# Shaping a minibinder against a type IIA topoisomerase

The surface this binder covers is an exposed strand edge, flanked by a proline-rich loop and a helix bearing glutamates. It belongs to the A subunit of a type IIA topoisomerase (DNA gyrase/topo II, topoisomerase IV) from Euryarchaeota, and the sequence may represent just one domain. All structures and binding effects described here are computed, not measured.

Target: MGSYFRGDVLLAPLCIAPGRGQKTRPVVVLATRGRSDLVVSPVSGSPPFEGPVVPLSLTDFSEGGLALSGDSYLLTTRICTIRAADVVGKKGRLSEEAIRELLP

Starting 88-residue binder: DEESIEEEFRKIREKMLKAMRKKGKDSYPGEYEIDGRRYYISADPFKDDDDKKRFKFDFYRMTDGRPRRRVRLMFISYERFERILKKE

Modelled complex:
Amino acid sequence: MGSYFRGDVLLAPLCIAPGRGQKTRPVVVLATRGRSDLVVSPVSGSPPFEGPVVPLSLTDFSEGGLALSGDSYLLTTRICTIRAADVVGKKGRLSEEAIRELLP
Amino acid sequence: DEESIEEEFRKIREKMLKAMRKKGKDSYPGEYEIDGRRYYISADPFKDDDDKKRFKFDFYRMTDGRPRRRVRLMFISYERFERILKKE
């Protein structure tokens, strides 16, 4: 089981609705809780209809990235907890500046 | 700190909405200082691919007198914007 840290960009399953299946989505790690859980925020290529969002660009990554045709959006209104064991893979990591300036 | 900056951004948003209403403007930019850091904040009409109208608030961190990094976006629906303006 790999270790994950604040600012890592991962692929992980998230529940779409209670009692339904999961959909694998990009997420940014905001915090670790114990050895087994991660507080994450989903990333989308589309902004939310209302409310706040954190914009992400390719220049905000220090490793890897999400190959999107435009800006990506960190959906801070949908922060949730996932199990580290359920992570599908690591896609990258935000720069230290982006972690300090952008992440909640 | 993050909690403080989010609260200050919400206050600025409300102030900008009221100013736009009073001045009859479709957009309203301004510079603000929060805890020794300068920000450029603008409110502009935004229409997405579904032709739905919203207002987009862009929050930029200023460095060397210029807006360098967009740190937050906030959207508000046209309907909610109108309700806020009617309350005065």
């Amino acid at each position: 089981m790999g270790s994950y840290f604040r600012g890592d960009v991962l692929l992980a399953p998230l529940c779409i609705a209670p009692g339904r299946g999961q959909k694998t989505r990009p997420v940014v790690v905001l915090a670790t809780r114990g050895r087994s859980d991660l507080v994450v925020s989903p990333v989308s290529g589309s902004p939310p209809f209302e409310g706040p969002v954190v914009p992400l660009s390719l220049t905000d990554f220090s490793e890897g990235g999400l190959a999107l045709s435009g800006d990506s959006y960190l959906l801070t209104t949908r922060i949730c907890t996932i199990r580290a064991a359920d992570v599908v893979g690591k896609k990258g990591r935000l720069s230290e500046e982006a972690i300090r300036e952008l992440l909640p | 700190d993050e909690e403080s900056i989010e609260e200050e951004f919400r206050k600025i948003r409300e102030k900008m909405l009221k100013a736009m209403r009073k001045k009859g403007k479709d957009s309203y930019p301004g510079e603000y200082e929060i805890d020794g850091r300068r920000y450029y904040i603008s409110a502009d009409p935004f229409k997405d691919d579904d032709d739905k109208k919203r207002f987009k608030f862009d929050f930029y961190r200023m460095t060397d007198g210029r807006p360098r990094r967009r740190v937050r976006l906030m959207f508000i629906s046209y309907e909610r914007f109108e309700r806020i303006l009617k309350k005065e």

Each step mutates the reference, the best binder so far. Residues belong to the binder unless marked as the target's.

## 1. Y28L/L73Q

Loop residue Y28 has no steady target contact, while L73 in strand 4 pairs backbones with target V53 and rests against target V53, P55 and Y73. What does Y28L/L73Q do?

It comes out ahead in the prediction and becomes the reference. Q73 keeps the backbone bond and the contact with target P55, and L28 stays off the interface. I5 and F46 now reach target P104 and P47, respectively, which may help, but neither mutation can be credited alone.

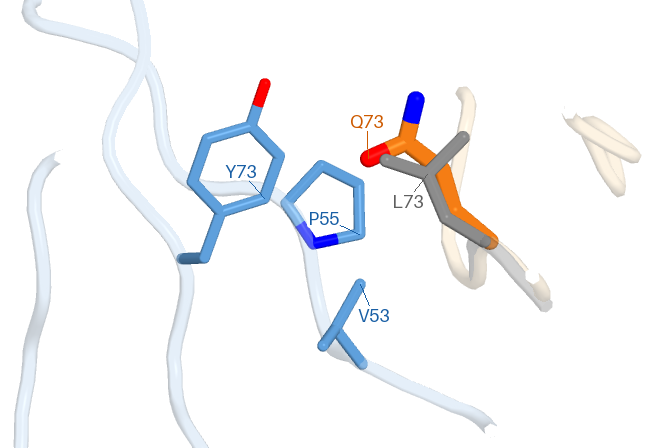
L73Q, with the old side chain gray, the new one orange, and target V53, P55 and Y73 blue. Here and below, any dashes link polar atoms that lie close in one sampled model; some don't hold up in repeat predictions, and the text doesn't count them.

## 2. R72V/Q73V/F75Q/S77R

Along strand 4, R72 touches target V54 and L102, Q73 target V53 and P55, F75 target P47 and G51, and S77 target F49 and E50. How does replacing all four fare?

Predicted affinity is lower. V73 preserves its position's contacts, but V72 shifts to target P52, Q75 shifts to target F49, and R77 only grazes target E50. Lost hydrogen bonds to target L102, G51 and E50 are a likely cause.

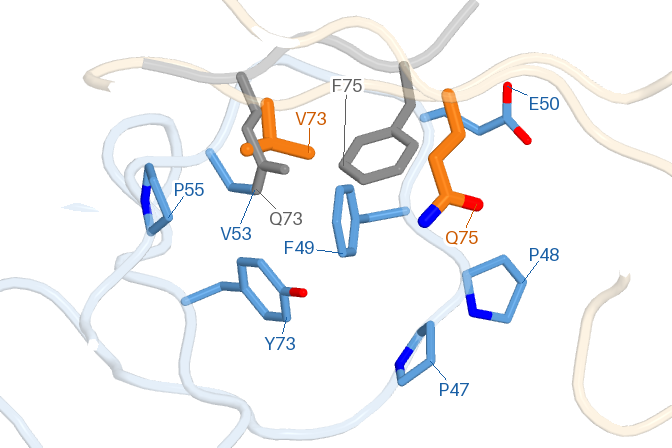
Q73V and F75Q with target P47 to E50, V53, P55 and Y73.

## 3. I12V/G30I/Q73A/M74Q

I12 in helix 1 and G30 in strand 1 lack steady target contacts, Q73 meets target V53 and P55, and M74 brushes target G51 and P52. What follows from mutating them together?

The result is a poorer predicted binder. A73 keeps its contacts and Q74 settles against target G51 and P52, while I5 leaves target P104. The contacts offer no clear explanation.

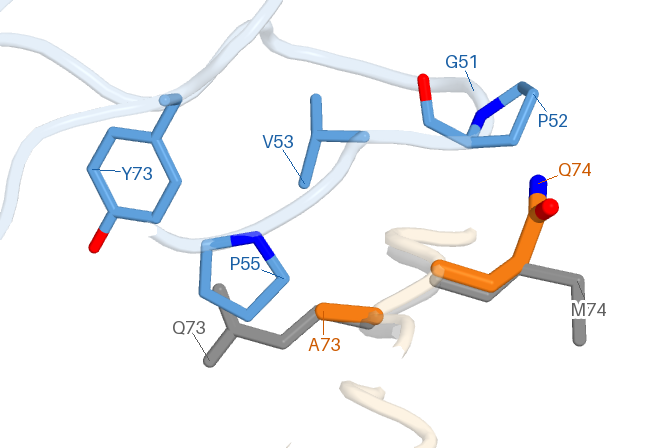
Q73A and M74Q near target G51, P52, V53 and P55.

## 4. F75I

F75 lies against target P47 and pairs backbones with target G51. How does isoleucine compare?

It is computed to be unfavorable. I75 retains the backbone bond and touches target P47, P48 and E50, but S77 loses its hydrogen bonds to target E50. A branched side chain may seat this loop less well than a flat aromatic ring, which stacks readily on proline.

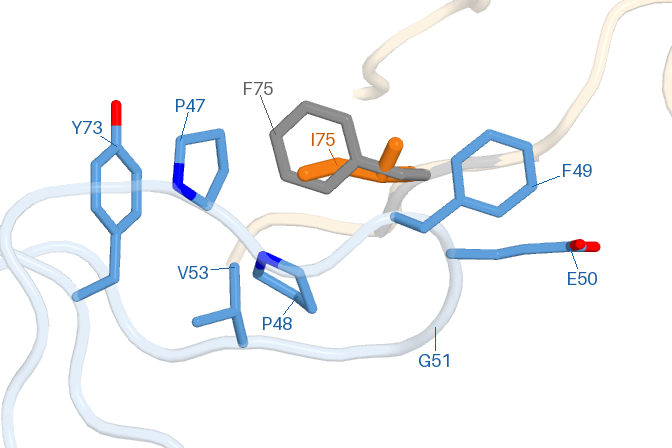
F75I beside target P47 to G51.

## 5. F55V

F55 in strand 3 makes no lasting contact with the target. Does shrinking it to valine matter?

Predicted affinity is about the same, and the reference stands. V55 is also away from the interface, probably explaining the tie.

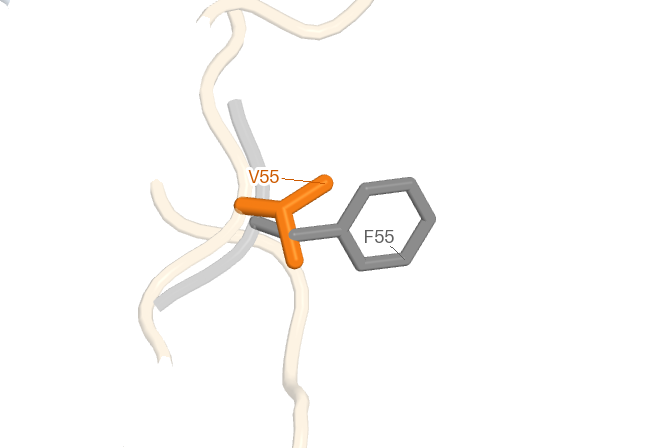
F55V, with no target residue near enough to draw.

## 6. I76K

I76 in strand 4 only skims target E50. What happens with a lysine near that acid?

I76K comes out behind in the prediction. K76 forms no salt bridge and still only skims target E50, while I5 loses target P104. Isoleucine may be better at supporting the binder's strand.

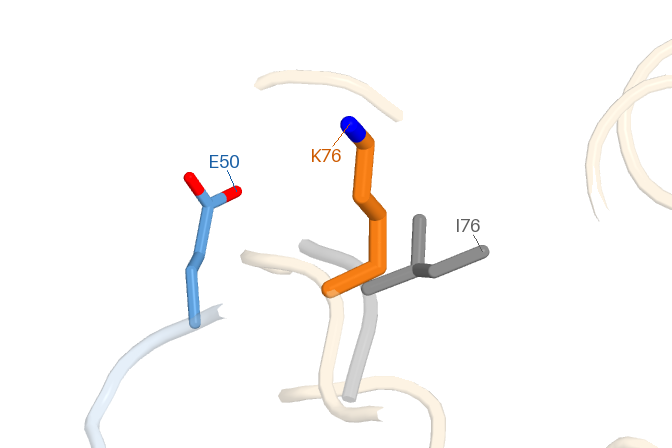
I76K next to target E50.

## 7. R70L/F75Q

R70 in strand 4 touches target P55 and forms a salt bridge with target D71, while F75 engages target P47 and G51. What is the effect of R70L/F75Q?

It is expected to be a far weaker binder, and no reliable bound arrangement emerges. Removing both the charge and the ring may loosen the strand at both ends, though their shares cannot be separated.

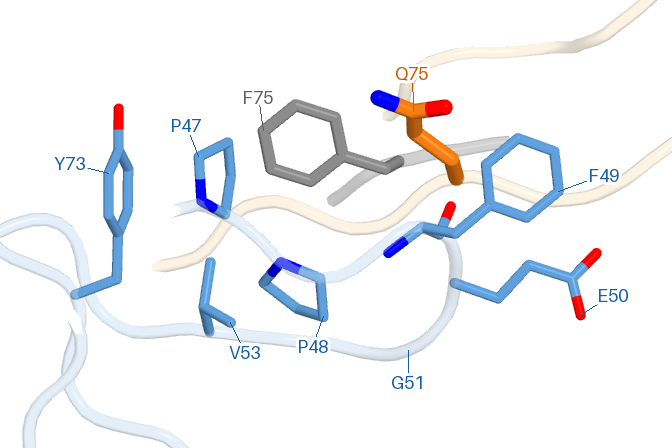
F75Q with target P47 to G51, V53 and Y73.

## 8. I5W

I5 in helix 1 leans on target P104. What does a bulkier tryptophan bring?

The prediction is level, so the mutation is not kept. W5 reaches target V54 and T76 as well as P104, suggesting that wider contact here is not enough for a gain.

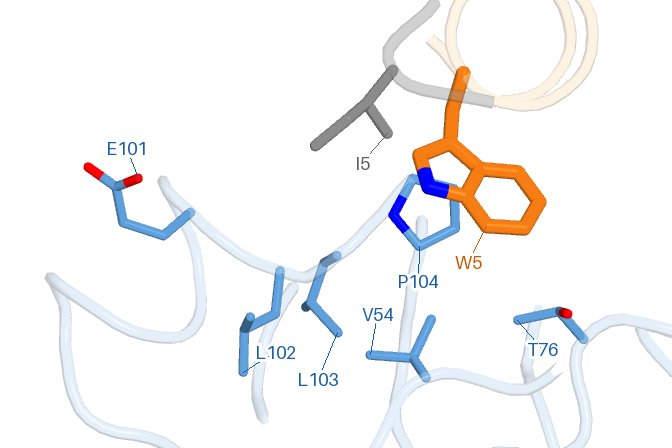
I5W among target V54, T76 and E101 to P104.

## 9. R68L

R68 in strand 4 forms a salt bridge with target E97. How does an uncharged leucine do?

It is computed to be neutral, leaving the reference in place. L68 has no steady target contact. The bridge seems dispensable, perhaps because R69 also pairs with target E97.

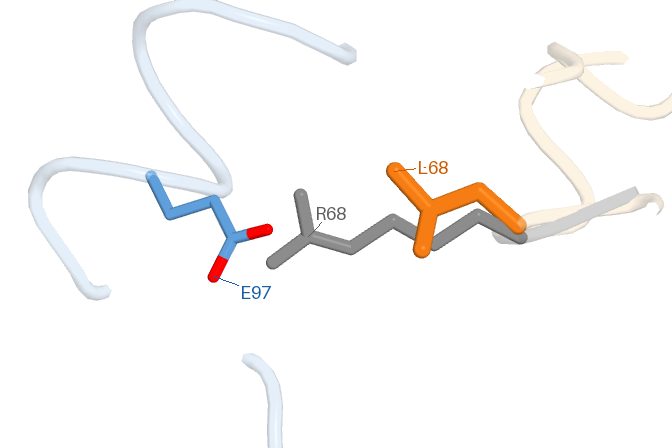
R68L near target E97.

## 10. I5M/R13Q/F46R/D48W

I5 touches target P104 and F46 in strand 2 touches target P47, while R13 in helix 1 and loop residue D48 have no steady target partners. Where does this combination land?

It ties in the prediction and is set aside. M5 adds target L30 and I79, Q13 meets target P52, and E2 reaches target C80 and T81. However, R46 loses target P47 and R69 loses target L102, so gains and losses may cancel.

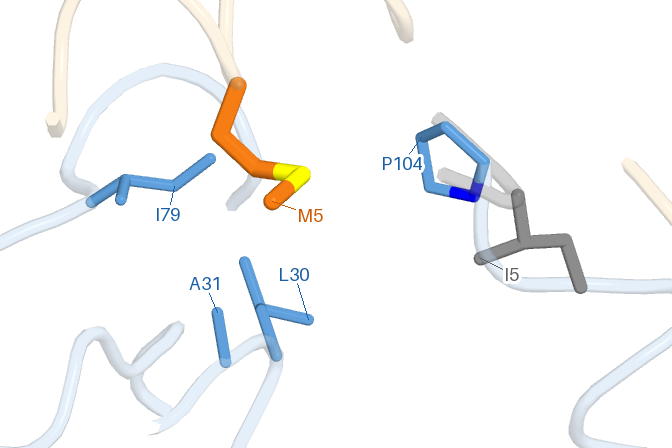
I5M with target L30, A31, I79 and P104, the old binder overlaid on the new pose.

## 11. E6Q

E6 in helix 1 has no regular contact with the target. Does removing its charge change anything?

Predicted affinity holds about steady, and the reference remains. Q6 hydrogen-bonds to the backbone of target I79, and E2 and I5 gain contacts nearby. The new polar bonds may merely replace bonds to water.

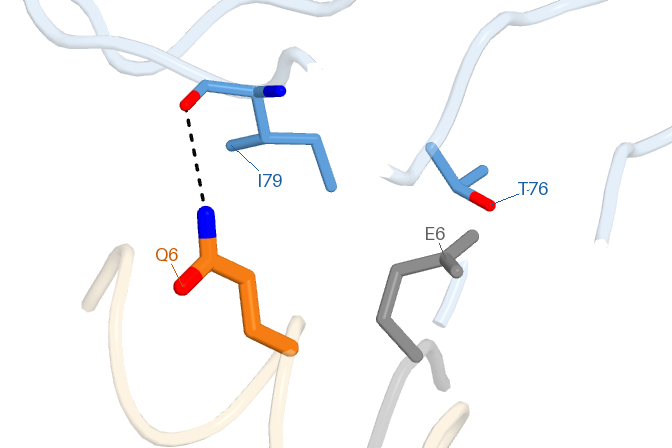
E6Q with target T76 and I79, the old binder overlaid on the new pose.

## 12. Q73M

Q73 pairs backbones with target V53 and touches target P55. What if this position becomes hydrophobic again?

Q73M is an equally good predicted binder and is not adopted. M73 restores the packing that leucine had against target V53 and Y73. The backbone bond, shared by every residue tried here, may matter more than the side chain.

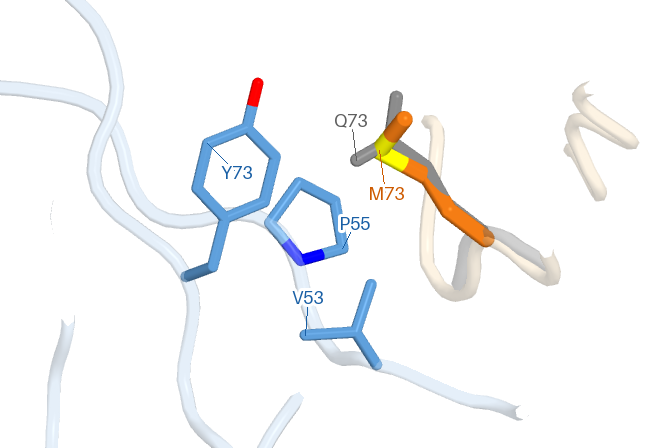
Q73M against target V53, P55 and Y73.

## 13. I5Y/E6P/R69D/R70K

I5 touches target P104, and E6 has no steady partner. R69 forms salt bridges with target D60, E97 and E101 and contacts target L102, while R70 meets target P55 and D71. How do these four mutations fare?

They come out far behind in the prediction, with no dependable pose. Aspartate at 69 probably repels the target's acids, and proline may disrupt helix 1, but neither effect is isolated.

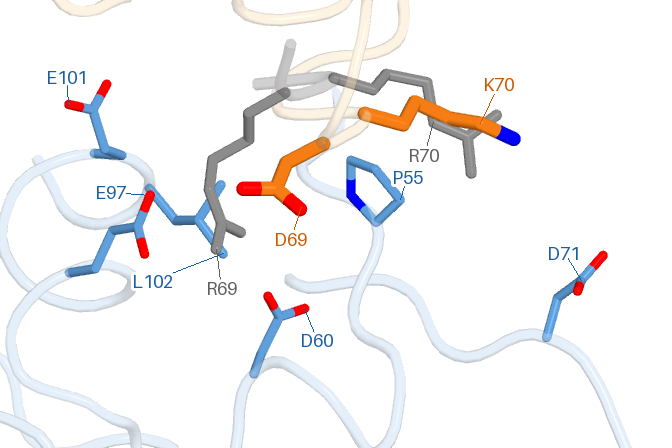
R69D and R70K with target P55, D60, D71, E97, E101 and L102.

## 14. R61H

R61 in strand 3 bridges to target E101 in the starting design but has no steady contact in the reference. What does histidine do here?

Predicted affinity is higher, and R61H joins the reference. H61 lightly touches target E101, and Q73 now also rests against target V53. The shorter side chain may fit more easily, although these small contact changes leave the reason uncertain.

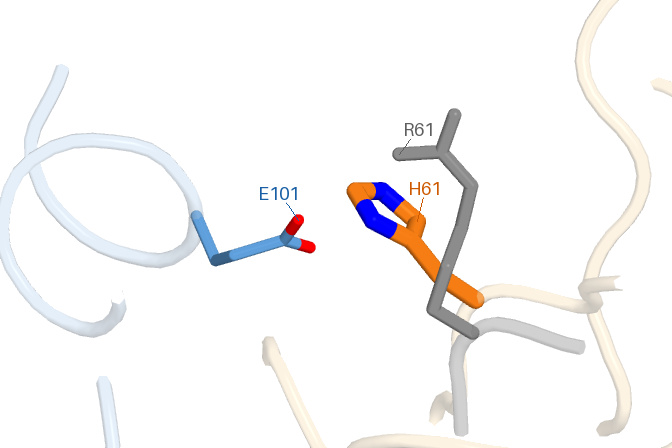
R61H beside target E101.

## 15. F9L/D50F/R54I/I76M

F9 in helix 1 touches target P52, loop residue D50 brushes target F49, and I76 grazes target E50. R54 in strand 3 lies on target F49 and hydrogen-bonds to the backbone of target P48 and F49. What comes of mutating all four?

The design is a much poorer predicted binder. L9 keeps its contact, F50 has no steady one, and M76 remains marginal. I54 still touches target F49 but cannot supply arginine's hydrogen bonds, a plausible though unisolated cause.

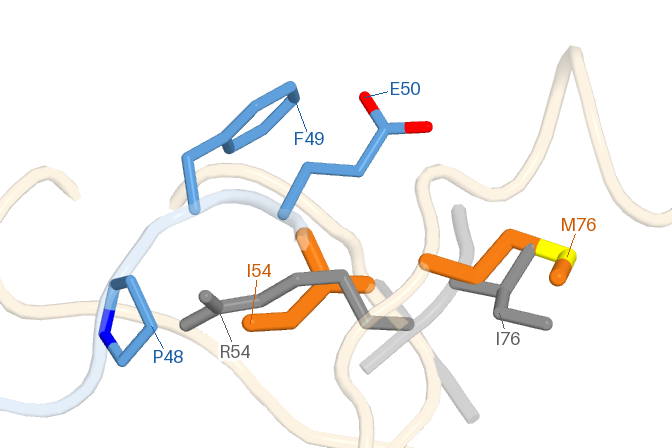
R54I and I76M with target P48, F49 and E50.

## 16. G24M/Y32A/R68H/R70K

In the current reference, G24 in helix 1, Y32 in strand 1 and R68 lack steady target contacts, while R70 touches target P55 and bridges to target D71. How does this set compare?

It is computed to be favorable and becomes the reference. M24 and A32 stay off the interface, H68 grazes target E97, and K70 keeps target P55 without the salt bridge. D1 gains target R33 and E2 gains target V39 and C80, while I5 and F9 lose some earlier contacts. Helix 1 may have resettled, but no single mutation can take the credit.

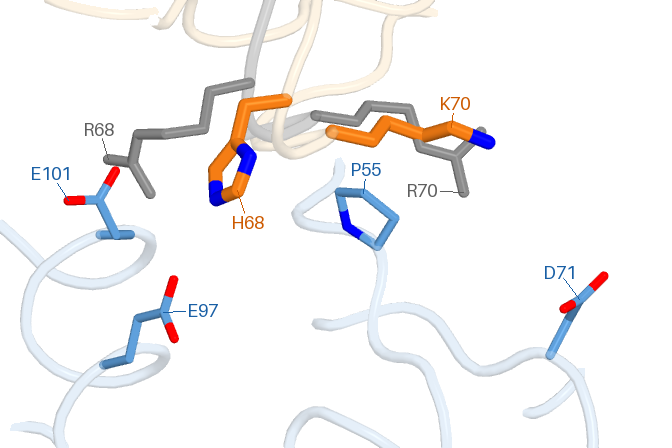
R70K and R68H with target P55, D71, E97 and E101.

## What this target wants from a binder

The best design carries G24M/Y28L/Y32A/R61H/R68H/R70K/L73Q, from steps 1, 14 and 16, and is expected to be a far stronger binder than the start.

Final binder: DEESIEEEFRKIREKMLKAMRKKMKDSLPGEAEIDGRRYYISADPFKDDDDKKRFKFDFYHMTDGRPHRKVRQMFISYERFERILKKE

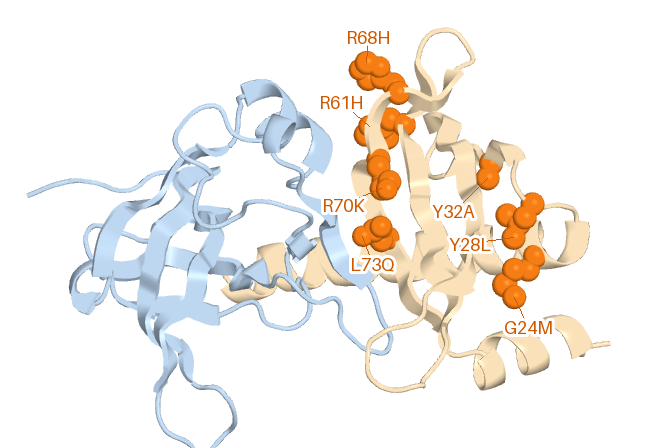
The final complex, with the target pale blue, the binder pale orange, and side chains that differ from the start as orange spheres.

The predictions favor a binder strand paired with the target's edge, with backbone bonds from position 73 to target V53 and from 75 to target G51. Glutamine and methionine serve equally at 73, while phenylalanine is preferred to isoleucine at 75, and isoleucine to lysine at 76.

Around that strand, the favored designs keep side chains that donate hydrogen bonds: R54 and S77 for the target's P48 to E50 loop, and R72 for the backbone of target L102. They face the target's acidic patch with a positive R69 and a histidine at 61, and keep arginine or lysine at 70. Hydrophobic I5 and F9 cover nearby nonpolar surface, where extra bulk at 5 brings no predicted gain.

The predictions argue against glutamine at 75, an acid at 69, proline in helix 1 and a hydrophobic replacement for R54, though each of these appears only alongside other mutations.